Polar Anchors and Greasy Grooves: A Minibinder on a Mycothiol-Dependent Enzyme

Some binding sites pose two chemical problems at once. The site here, formed largely by helices, offers leucines, valines, phenylalanine and tryptophan that favor greasy partners. Arginines, a few acids and exposed backbone groups lie among them, and these want partners of matching charge or polarity. A binder must cover the first kind of surface without neglecting the second. The target is a maleylpyruvate isomerase family mycothiol-dependent enzyme from Micromonosporaceae, and the sequence shown may be only one of its domains.

Target sequence: MSAPVVPREREALLAWFTASTRELLDALREAGPDRGCWTWWGPSQSPQTTGAIARHQLQQVAVHTYDAQVAVGDPQPLPVAVALDGVDEFLTTCVATTFPWPHEPAVVDYHATEGRSWWIRFSTDGASTARLPVPVATEDPAATRACARGTAHDLVMFCYGRIAMDALRLDGDRRVFEQLIAWEPGT

The starting binder is a 69-residue helical miniprotein, rich in phenylalanine.

Starting binder sequence: MSELSRRIVRAWFSNESFDDFRLDDASFEEFLEILDFLLRYRFGEYLERLGPPDFPRFFSDDFRFFFRF

This is the structural model for those sequences.
């Protein structure tokens, strides 16, 4: 396993970042969105393609821009479109994997105040997610149920561990969210 | 740059809402234009304001996947 060497000096870092950004974008433009490629995520609902890489990179830069804003004392809300896609992307890439859920089966709803909602199921077969509404027949009557409501910004920042669960409006069995925060699938 | 990409860029500079925009409506090239803008002109601007003590936080081993492709 290797990571790129990142310069520690300001001007070298900025030059490295500029060059790395150009290289990333040139490679994505050349490949187009449908080329299969290595991803750090294994099997999940997110495909292992250049398009999914680009989608993930957009969310990474959005979250890290927020982190940088916090560091300089100027936090800004994510644009709504970015935050909404960010919830969806995180669920499909990072959560909806084949790694077994080590707890009682659970079903969780996320509801963004902007009007978009998601359904997530956790079981020994892994996790899966879908946009709501879903067919009623997808219910697991034995599953623990929980629900989180907030702005898309707060939901995606909760996904990335930037805000605590008590910043969301939670209903149902809140232990599911503690279990989710502690879960480290497929490292 | 496409008209959609220009609208997104302008809204993010002005803090205007663009609630009627959806990322899944963007073509791949439009998506990459948005990604380019975010990297160069949003994150890049804040990166320039950070001091050396903050640099490892954004480029440590925990964030090594940021530019992996």
């Amino acid at each position: 396993m290797s990571a790129p060497v990142v310069p520690r000096e300001r001007e070298a870092l900025l030059a490295w970042f500029t060059a790395s950004t150009r290289e990333l974008l040139d490679a994505l433009r050349e490949a187009g969105p449908d080329r299969g490629c290595w991803t750090w995520w294994g099997p999940s609902q997110s495909p292992q393609t250049t398009g999914a890489i680009a989608r993930h990179q957009l969310q990474q830069v959005a979250v890290h821009t927020y982190d940088a804003q916090v560091a300089v004392g100027d936090p800004q809300p994510l644009p709504v479109a970015v935050a909404l896609d960010g919830v969806d992307e995180f669920l499909t890439t990072c959560v909806a994997t084949t790694f077994p859920w080590p707890h009682e089966p659970a079903v969780v709803d996320y509801h963004a105040t902007e009007g978009r909602s998601w359904w997530i199921r956790f079981s020994t077969d892994g996790a899966s997610t879908a946009r709501l509404p879903v067919p009623v027949a997808t219910e697991d009557p034995a599953a623990t149920r929980a629900c989180a409501r907030g702005t898309a910004h707060d939901l995606v920042m909760f996904c990335y561990g930037r805000i605590a669960m008590d910043a969301l409006r939670l209903d149902g069995d809140r232990r599911v969210f503690e279990q989710l925060i502690a879960w480290e699938p497929g490292t | 740059m496409s008209e959609l990409s220009r609208r997104i860029v302008r809204a993010w500079f002005s803090n205007e809402s663009f609630d009627d925009f959806r990322l899944d409506d963007a073509s791949f090239e439009e998506f990459l234009e948005i990604l380019d803008f975010l990297l160069r002109y949003r994150f890049g601007e804040y990166l320039e304001r950070l001091g050396p003590p903050d640099f490892p936080r954004f480029f440590s081993d925990d964030f090594r996947f940021f530019f992996r492709f």

Every structure here is modelled, and every stated effect on binding comes from a computed judgement of the interface, not from an experiment. In each trial the mutated residues belong to the binder, and the variant is compared with the working design, the best found so far.

Trial 1 combines p.Phe31Trp, p.Leu35Lys and p.Phe69Ile. In binder helix 2, Phe31 lies against the target's Ala54, Arg55 and Leu58, and Leu35 against its Leu25, Gln57 and Leu58. Phe69, at the binder's C-terminus, covers target Leu24, Ala27, Leu28, Thr50 and Ile53. The variant is set against the working design, and its predicted binding is found to be far inferior, so the starting binder stands. The model settles on no trustworthy pose, so no new contacts can be read. A lysine charge placed among greasy neighbors is a plausible culprit, but the three mutations cannot be separated.

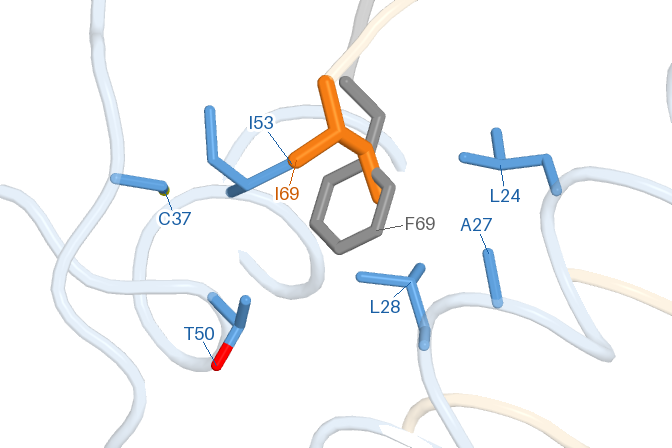
Close-up of p.Phe69Ile near target Leu24, Ala27, Leu28, Cys37, Thr50 and Ile53, with the old side chain gray, the new one orange and the target's residues blue. These views use one predicted model apiece and draw its polar contacts as dashes; only those that persist from model to model count as bonds in the text.

Trial 2 combines p.Asp36Glu, p.Phe65Lys and p.Arg68Phe. Asp36, in helix 2, touches target Leu25; Phe65, in helix 4, packs against target Trp40; Arg68, in the C-terminal loop, only grazes target Gln57. As a result of the three mutations, predicted affinity increases, and all three are carried forward. Glu36 keeps Leu25 and adds a salt bridge with target Arg29, Lys65 has no lasting contact, and Phe68 now packs on target Trp16. The longer acid probably helps by reaching the arginine, though Phe68 may contribute too.

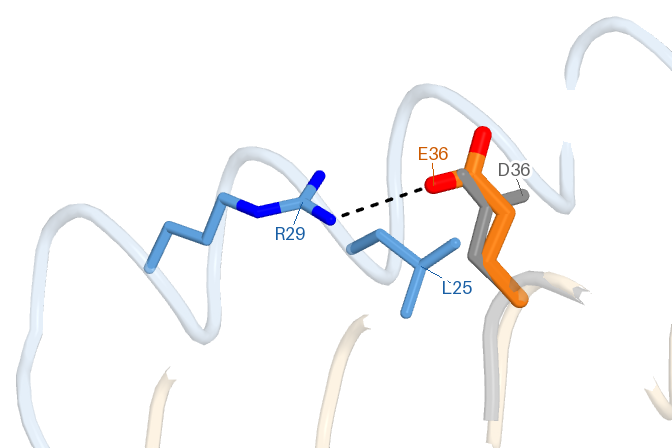
Close-up of p.Asp36Glu near target Leu25 and Arg29.

Trial 3 combines p.Trp12Phe, p.Phe55Leu and p.Phe59Tyr. Trp12, in helix 1, packs on target Pro79, Ala81 and Val82. In helix 3, Phe55 meets target Arg10, Leu13 and Leu14, while Phe59 meets Leu13, Trp16 and Phe17. The predicted affinity flag for this variant points down, and the working design is unchanged. Phe12 keeps Pro79 and Val82, but Leu55 holds only Leu13 and Tyr59 only Trp16. The likely cost is lost greasy contact, shared among the mutations in unknown proportion.

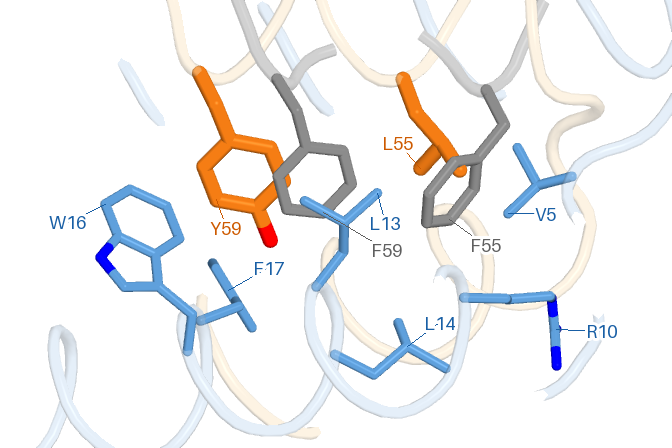
Close-up of p.Phe59Tyr and p.Phe55Leu near target Val5, Arg10, Leu13, Leu14, Trp16 and Phe17.

Trial 4 combines p.Leu23Asn, p.Phe31Ala and p.Arg49Gln. Leu23, in a loop, packs on target Leu58, Val82 and Asp85; Phe31 has the neighbors described in trial 1; Arg49, late in helix 2, lies on target Val72 and forms a salt bridge with target Asp74. The variant is set against the working design, and its predicted binding is found to be inferior; nothing is carried forward. Asn23 makes no lasting contact, Ala31 merely brushes Leu58, and Gln49 only skims Arg10 and Val72. Smaller or more polar side chains probably give up both greasy cover and a charge pair.

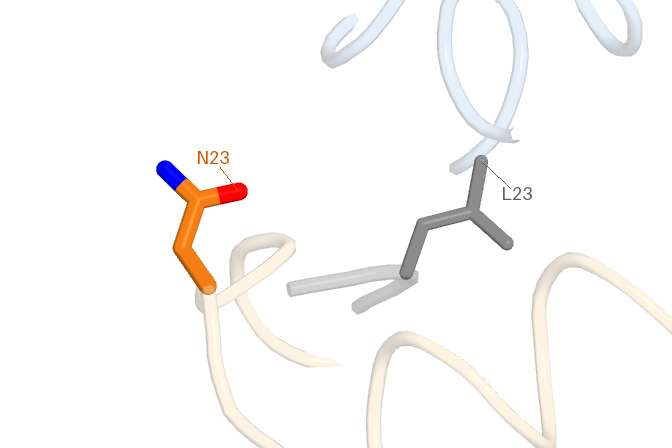
Close-up of p.Leu23Asn, with the old binder laid onto the new pose; no target residue is close enough to be drawn.

Trial 5 combines p.Ile34Leu, p.Leu35Ile and p.Phe69Tyr. Ile34, in helix 2, skims target Leu58; Leu35 packs on Leu25, Gln57 and Leu58; Phe69 now rests on target Ile53 and Gln57. As a result of these mutations, predicted affinity decreases sharply, and the working design stays. Leu34 packs more firmly on Leu58, Ile35 keeps its neighbors and adds Ala54, and Tyr69 moves to target Trp38. These contacts do not explain so large a loss.

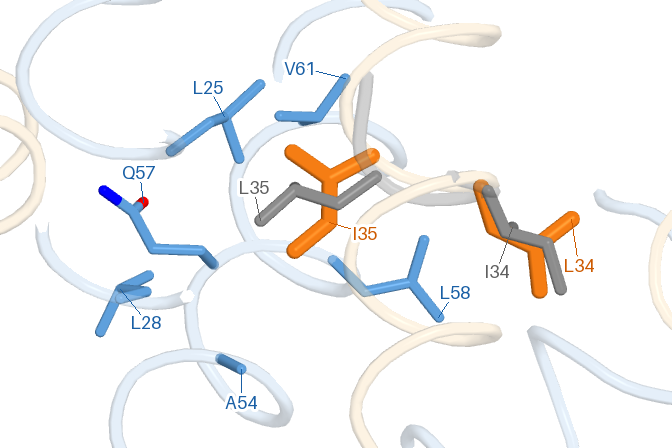
Close-up of p.Leu35Ile and p.Ile34Leu near target Leu25, Leu28, Ala54, Gln57, Leu58 and Val61.

Trial 6 combines p.Phe28His, p.Leu32Val and p.Pro56Leu. Phe28, at the start of helix 2, packs on target Leu28, Gly32, Pro33 and Ala54. Leu32, one turn on, covers target Leu28 and Arg29, and Pro56, in helix 3, has no lasting contact. The predicted affinity flag points up, and all three mutations join the working design. His28 hydrogen-bonds to the backbone of target Leu28 and Gly32 while still packing on Gly32 and Pro33; Val32 keeps both neighbors, and Leu56 lightly touches Glu9 and Leu13. Histidine's polarity probably suits the exposed backbone, though its share of the gain is not isolated.

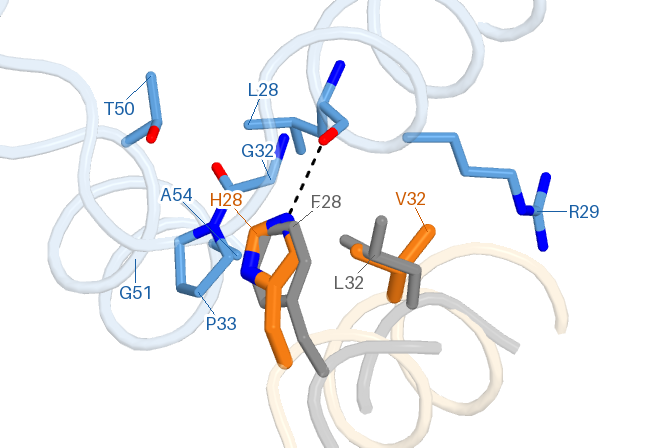
Close-up of p.Phe28His and p.Leu32Val near target Leu28, Arg29, Gly32, Pro33, Thr50, Gly51 and Ala54.

Trial 7 combines p.Asp24Gly, p.Arg40Leu and p.Arg64Ala. Asp24, in a loop, forms salt bridges with target Arg116 and Arg131; Arg40, in helix 2, packs on target Thr21; Arg64, in helix 4, packs on target Trp16. The variant is set against the working design, and its predicted binding is found to be inferior, so the mutations are dropped. Leu40 and Ala64 keep their neighbors, while Gly24 only grazes target Asp85. Losing the acid that faces two arginines is the likeliest reason.

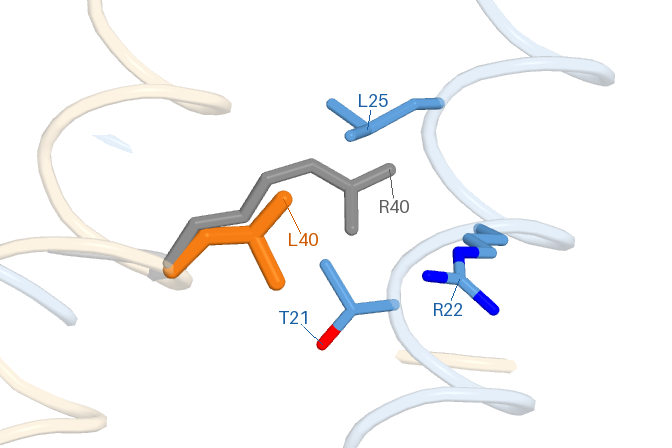
Close-up of p.Arg40Leu near target Thr21, Arg22 and Leu25.

Trial 8 combines p.Glu33Gln and p.Glu36Lys, both in helix 2. Glu33 just reaches target Arg29; Glu36 packs on target Leu25 and forms a salt bridge with Arg29. As a result of the pair, predicted affinity decreases, and the working design is kept. Gln33 touches Arg29 as lightly as before, and Lys36 keeps Leu25 but loses the salt bridge. A positive charge near an arginine probably repels it.

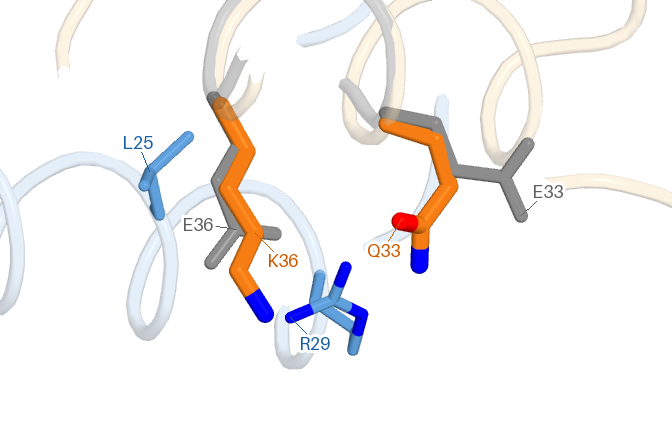
Close-up of p.Glu36Lys and p.Glu33Gln near target Leu25 and Arg29.

Trial 9 combines p.Glu29Gln, p.Glu33Leu and p.Phe43Asn, all in helix 2. Glu29 has no lasting contact in this pose, Glu33 grazes target Arg29, and Phe43 packs on target Phe17, His64 and Thr65. The predicted affinity flag points down, and none of the three is kept. Gln29 brushes Arg29 and Leu33 touches nothing steadily; Asn43 keeps Phe17 and gains a hydrogen bond to Thr65 but no longer packs on His64. One polar bond probably does not repay the lost aromatic surface.

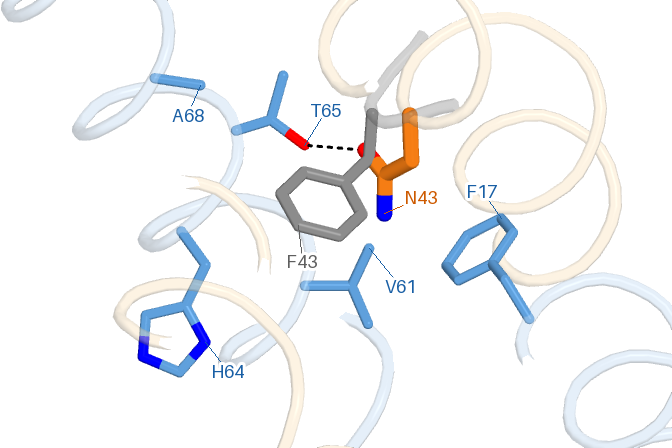
Close-up of p.Phe43Asn near target Phe17, Val61, His64, Thr65 and Ala68.

Trial 10 combines p.Tyr46His, p.Arg57Asn and p.Phe63Tyr. Tyr46, in helix 2, packs on target Gln69 and Val72 and hydrogen-bonds to Asp74. Arg57, in helix 3, skims target Asp67 and Ala71, and Phe63, in helix 4, packs on target His64. The variant is set against the working design, and its predicted binding is found to be inferior; the working design remains. His46 packs on Ala68 and Gln69 and hydrogen-bonds to Gln69, Asn57 loses its light contacts, and Tyr63 shifts to Ala3 and Pro4. The smaller ring's loss of Val72 and Asp74 may matter most.

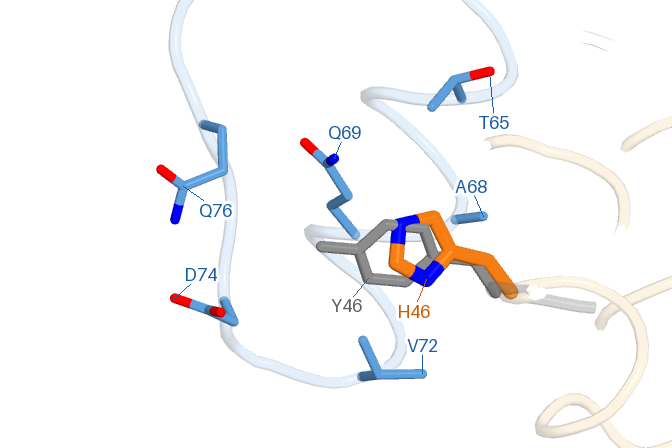
Close-up of p.Tyr46His near target Thr65, Ala68, Gln69, Val72, Asp74 and Gln76.

Trial 11 combines p.Ala11Ser, p.Trp12Phe and p.Phe59Tyr. In helix 1, Ala11 packs on target Pro79 and Trp12 on Pro79 and Val82; Phe59 again covers Leu13, Trp16 and Phe17. As a result of these mutations, predicted affinity holds, and the working design is not replaced. Ser11 and Phe12 keep their contacts, as such modest changes might, while Tyr59 turns to target His64. Why that shift carries no visible cost is not clear from the contacts.

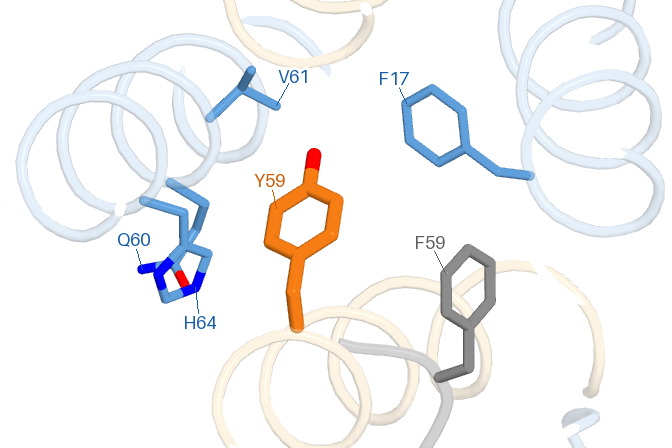
Close-up of p.Phe59Tyr near target Phe17, Gln60, Val61 and His64, with the old binder laid onto the new pose.

Trial 12 combines p.Arg22Ser, p.Glu33Leu and p.Leu39Glu. Arg22, in a loop, packs on target Leu84 but sits near the like charge of Arg116; Glu33 grazes target Arg29; Leu39, in helix 2, packs on target Phe17, Thr21 and Val61. The predicted affinity flag points steeply down, and the mutations are set aside. Ser22 barely meets Ala81 and Arg116, Leu33 meets nothing steadily, and Glu39 keeps Thr21 and Val61 but loses Phe17. A charge in this greasy groove is the likeliest fault.

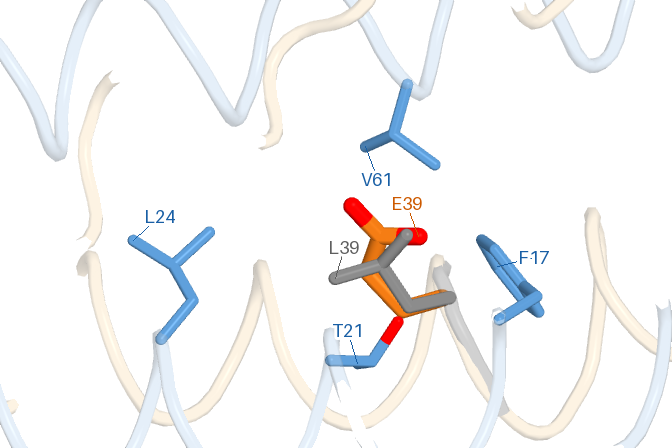
Close-up of p.Leu39Glu near target Phe17, Thr21, Leu24 and Val61.

Trial 13 combines p.Arg22Ala and p.Arg57Trp. Arg22 has the mixed surroundings just described, and Arg57 only skims target Asp67 and Ala71. The variant is set against the working design, and its predicted binding is found to be indistinguishable, so the working design stays. Ala22 has no lasting contact, while Trp57 packs on target His64. Lost packing on Leu84 may be offset by relief from Arg116's like charge, or by the new tryptophan contact.

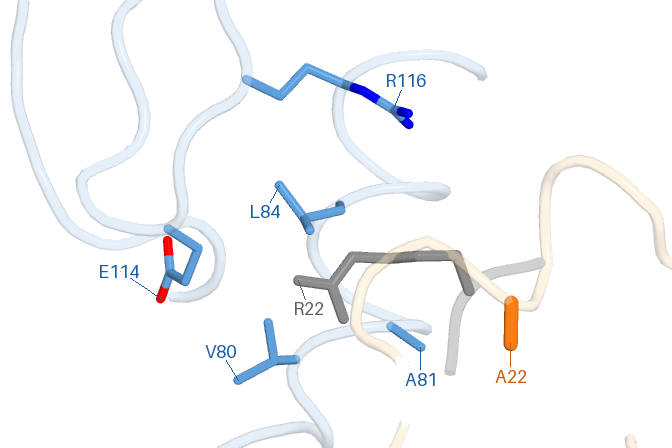
Close-up of p.Arg22Ala near target Val80, Ala81, Leu84, Glu114 and Arg116.

Trial 14 combines p.Tyr46His, p.Leu50Thr and p.Phe69Leu. Tyr46 holds target Gln69, Val72 and Asp74. Leu50, in the loop after helix 2, packs on target Ala68, and its backbone hydrogen-bonds to target Arg10. Phe69 packs on target Leu24, Leu28 and Ile53. As a result of the three mutations, predicted affinity decreases, and none is adopted. His46 packs on Ala68 and Gln69 without the bond to Asp74, Thr50 only brushes Val72, and Leu69 keeps Ile53 alone. Reduced greasy surface probably contributes, but the blame cannot be divided.

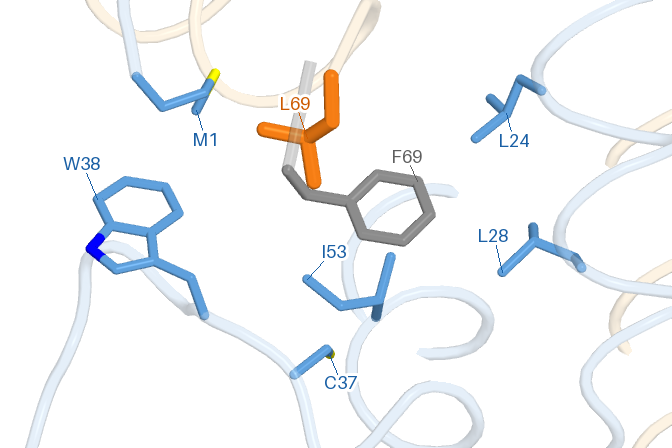
Close-up of p.Phe69Leu near target Met1, Leu24, Leu28, Cys37, Trp38 and Ile53.

Trial 15 combines p.Trp12Phe, p.Leu50Phe and p.Phe55Leu. Trp12 packs on target Pro79 and Val82, Leu50 on Ala68 with its backbone bond to Arg10, and Phe55 on Arg10, Leu13 and Leu14. The predicted affinity flag stays flat, and the working design is retained. Phe12 keeps both neighbors, Phe50 gives up its old contacts for Val72, and Leu55 has no steady contact. The larger greasy side chain at 50 may compensate for losses elsewhere.

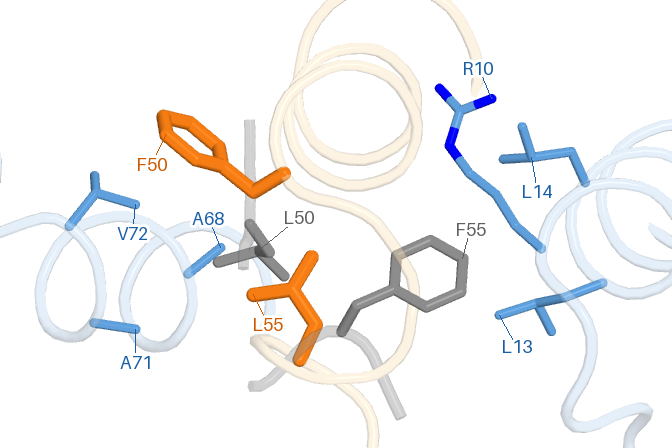
Close-up of p.Leu50Phe and p.Phe55Leu near target Arg10, Leu13, Leu14, Ala68, Ala71 and Val72.

Trial 16 combines p.His28Phe, which restores the starting residue, with p.Arg40Thr and p.Phe63Leu. His28 hydrogen-bonds to the backbone of target Leu28 and Gly32 and packs on Gly32 and Pro33; Arg40 packs on Thr21, and Phe63 on His64. The variant is set against the working design, and its predicted binding is found to be far inferior; His28 stays. Phe28 packs on Leu28, Gly32, Pro33, Gly51 and Ala54, while Thr40 and Leu63 make no lasting contact. Broader packing at 28 evidently does not rescue the variant, perhaps because the polar bonds are gone.

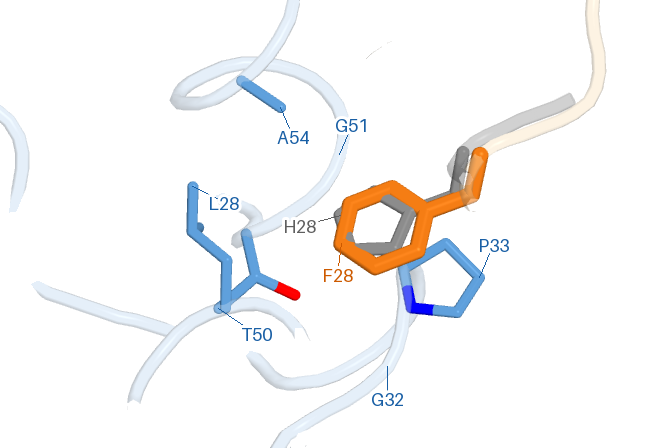
Close-up of p.His28Phe near target Leu28, Gly32, Pro33, Thr50, Gly51 and Ala54.

Trial 17 combines p.Glu36Gln, p.Tyr46Arg and p.Leu50Val. Glu36 packs on target Leu25 and pairs with Arg29, Tyr46 holds Gln69, Val72 and Asp74, and Leu50 has the contacts given in trial 14. As a result of these mutations, predicted affinity decreases greatly, and the working design is untouched. Gln36 keeps Leu25 but has only a hydrogen bond to Arg29, Arg46 packs on Ala68 and Gln69 without Val72 or Asp74, and Val50 keeps the backbone bond but loses Ala68. Weaker charge pairing and a lost aromatic ring are both plausible causes.

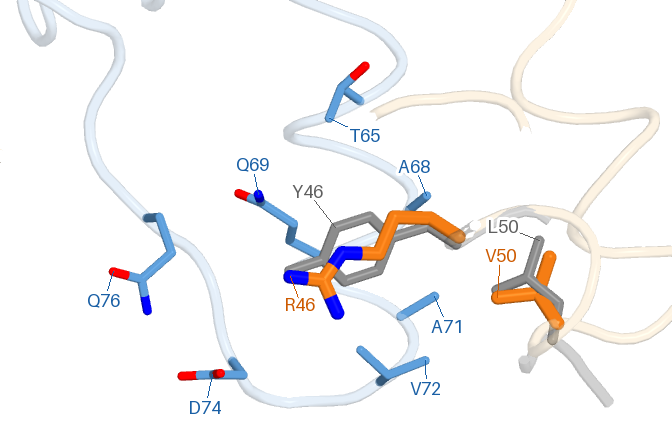
Close-up of p.Tyr46Arg and p.Leu50Val near target Thr65, Ala68, Gln69, Ala71, Val72, Asp74 and Gln76.

Trial 18 combines p.Trp12Phe and p.Arg42Tyr. Trp12 packs on target Pro79 and Val82; Arg42, in helix 2, only skims target Thr65, Gln69 and Gln76. The predicted affinity flag points up, and both mutations enter the working design. Phe12 keeps both neighbors, while Tyr42 packs on Thr65 and hydrogen-bonds to Gln69. A side chain both aromatic and polar probably suits this mixed patch, though the pair was not tested separately.

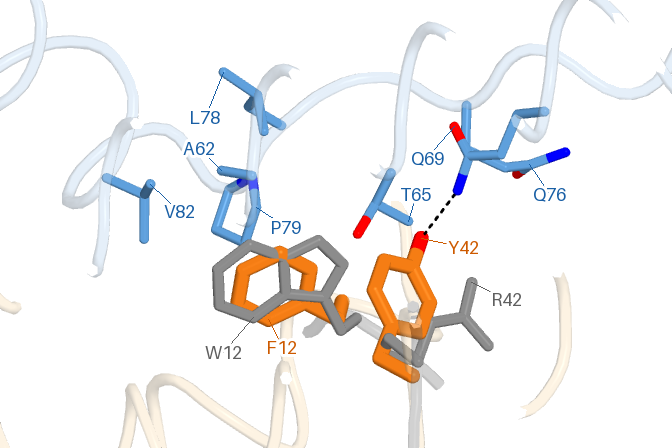
Close-up of p.Trp12Phe and p.Arg42Tyr near target Ala62, Thr65, Gln69, Gln76, Leu78, Pro79 and Val82.

No further trial follows, so the design from trial 18 is the overall best, and its predicted binding is far superior to that of the starting binder. It carries p.Trp12Phe, p.Phe28His, p.Leu32Val, p.Asp36Glu, p.Arg42Tyr, p.Pro56Leu, p.Phe65Lys and p.Arg68Phe.

Final binder sequence: MSELSRRIVRAFFSNESFDDFRLDDASHEEFVEILEFLLRYYFGEYLERLGPPDFLRFFSDDFRKFFFF

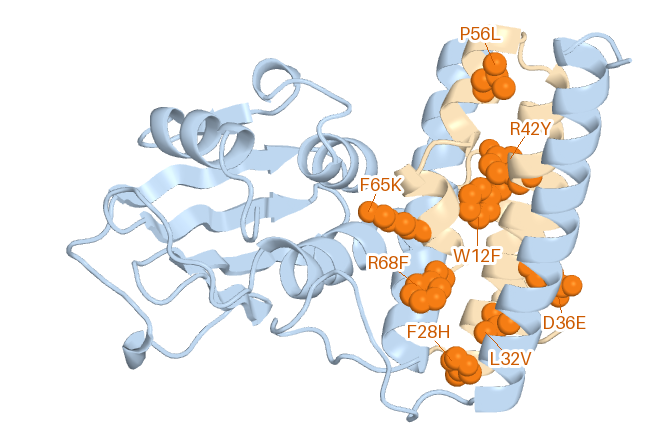
The whole final complex, with the target pale blue, the binder pale orange and the side chains that differ from the start shown as orange spheres.

The predictions favor a binder whose second helix fills the target's groove with greasy side chains: Phe31, Leu35, Leu39 and Phe43, facing target residues such as Phe17, Leu25, Leu58 and Val61. Every variant altering one of these is predicted to be worse, always in company with other mutations. Phe69 belongs with them, since isoleucine, tyrosine and leucine there all appear in losing variants. At 50 a greasy residue seems preferable, though valine appears in a loser and phenylalanine in a neutral variant.

Around this core, the predictions favor specific polar partners: glutamate at 36 for target Arg29, aspartate at 24 for Arg116 and Arg131, histidine at 28 for exposed backbone, and tyrosines at 42 and 46 for the strip from Thr65 to Asp74. Other positions look more forgiving. Phenylalanine serves at 12, alanine at 22 appears in a neutral variant, and the smaller or more polar replacements at 55 and 59 give mixed results. What to avoid, on this evidence, is a charge in the greasy groove, a positive or neutral side chain in place of Glu36, and the loss of aromatic surface at 43, 46 or 69.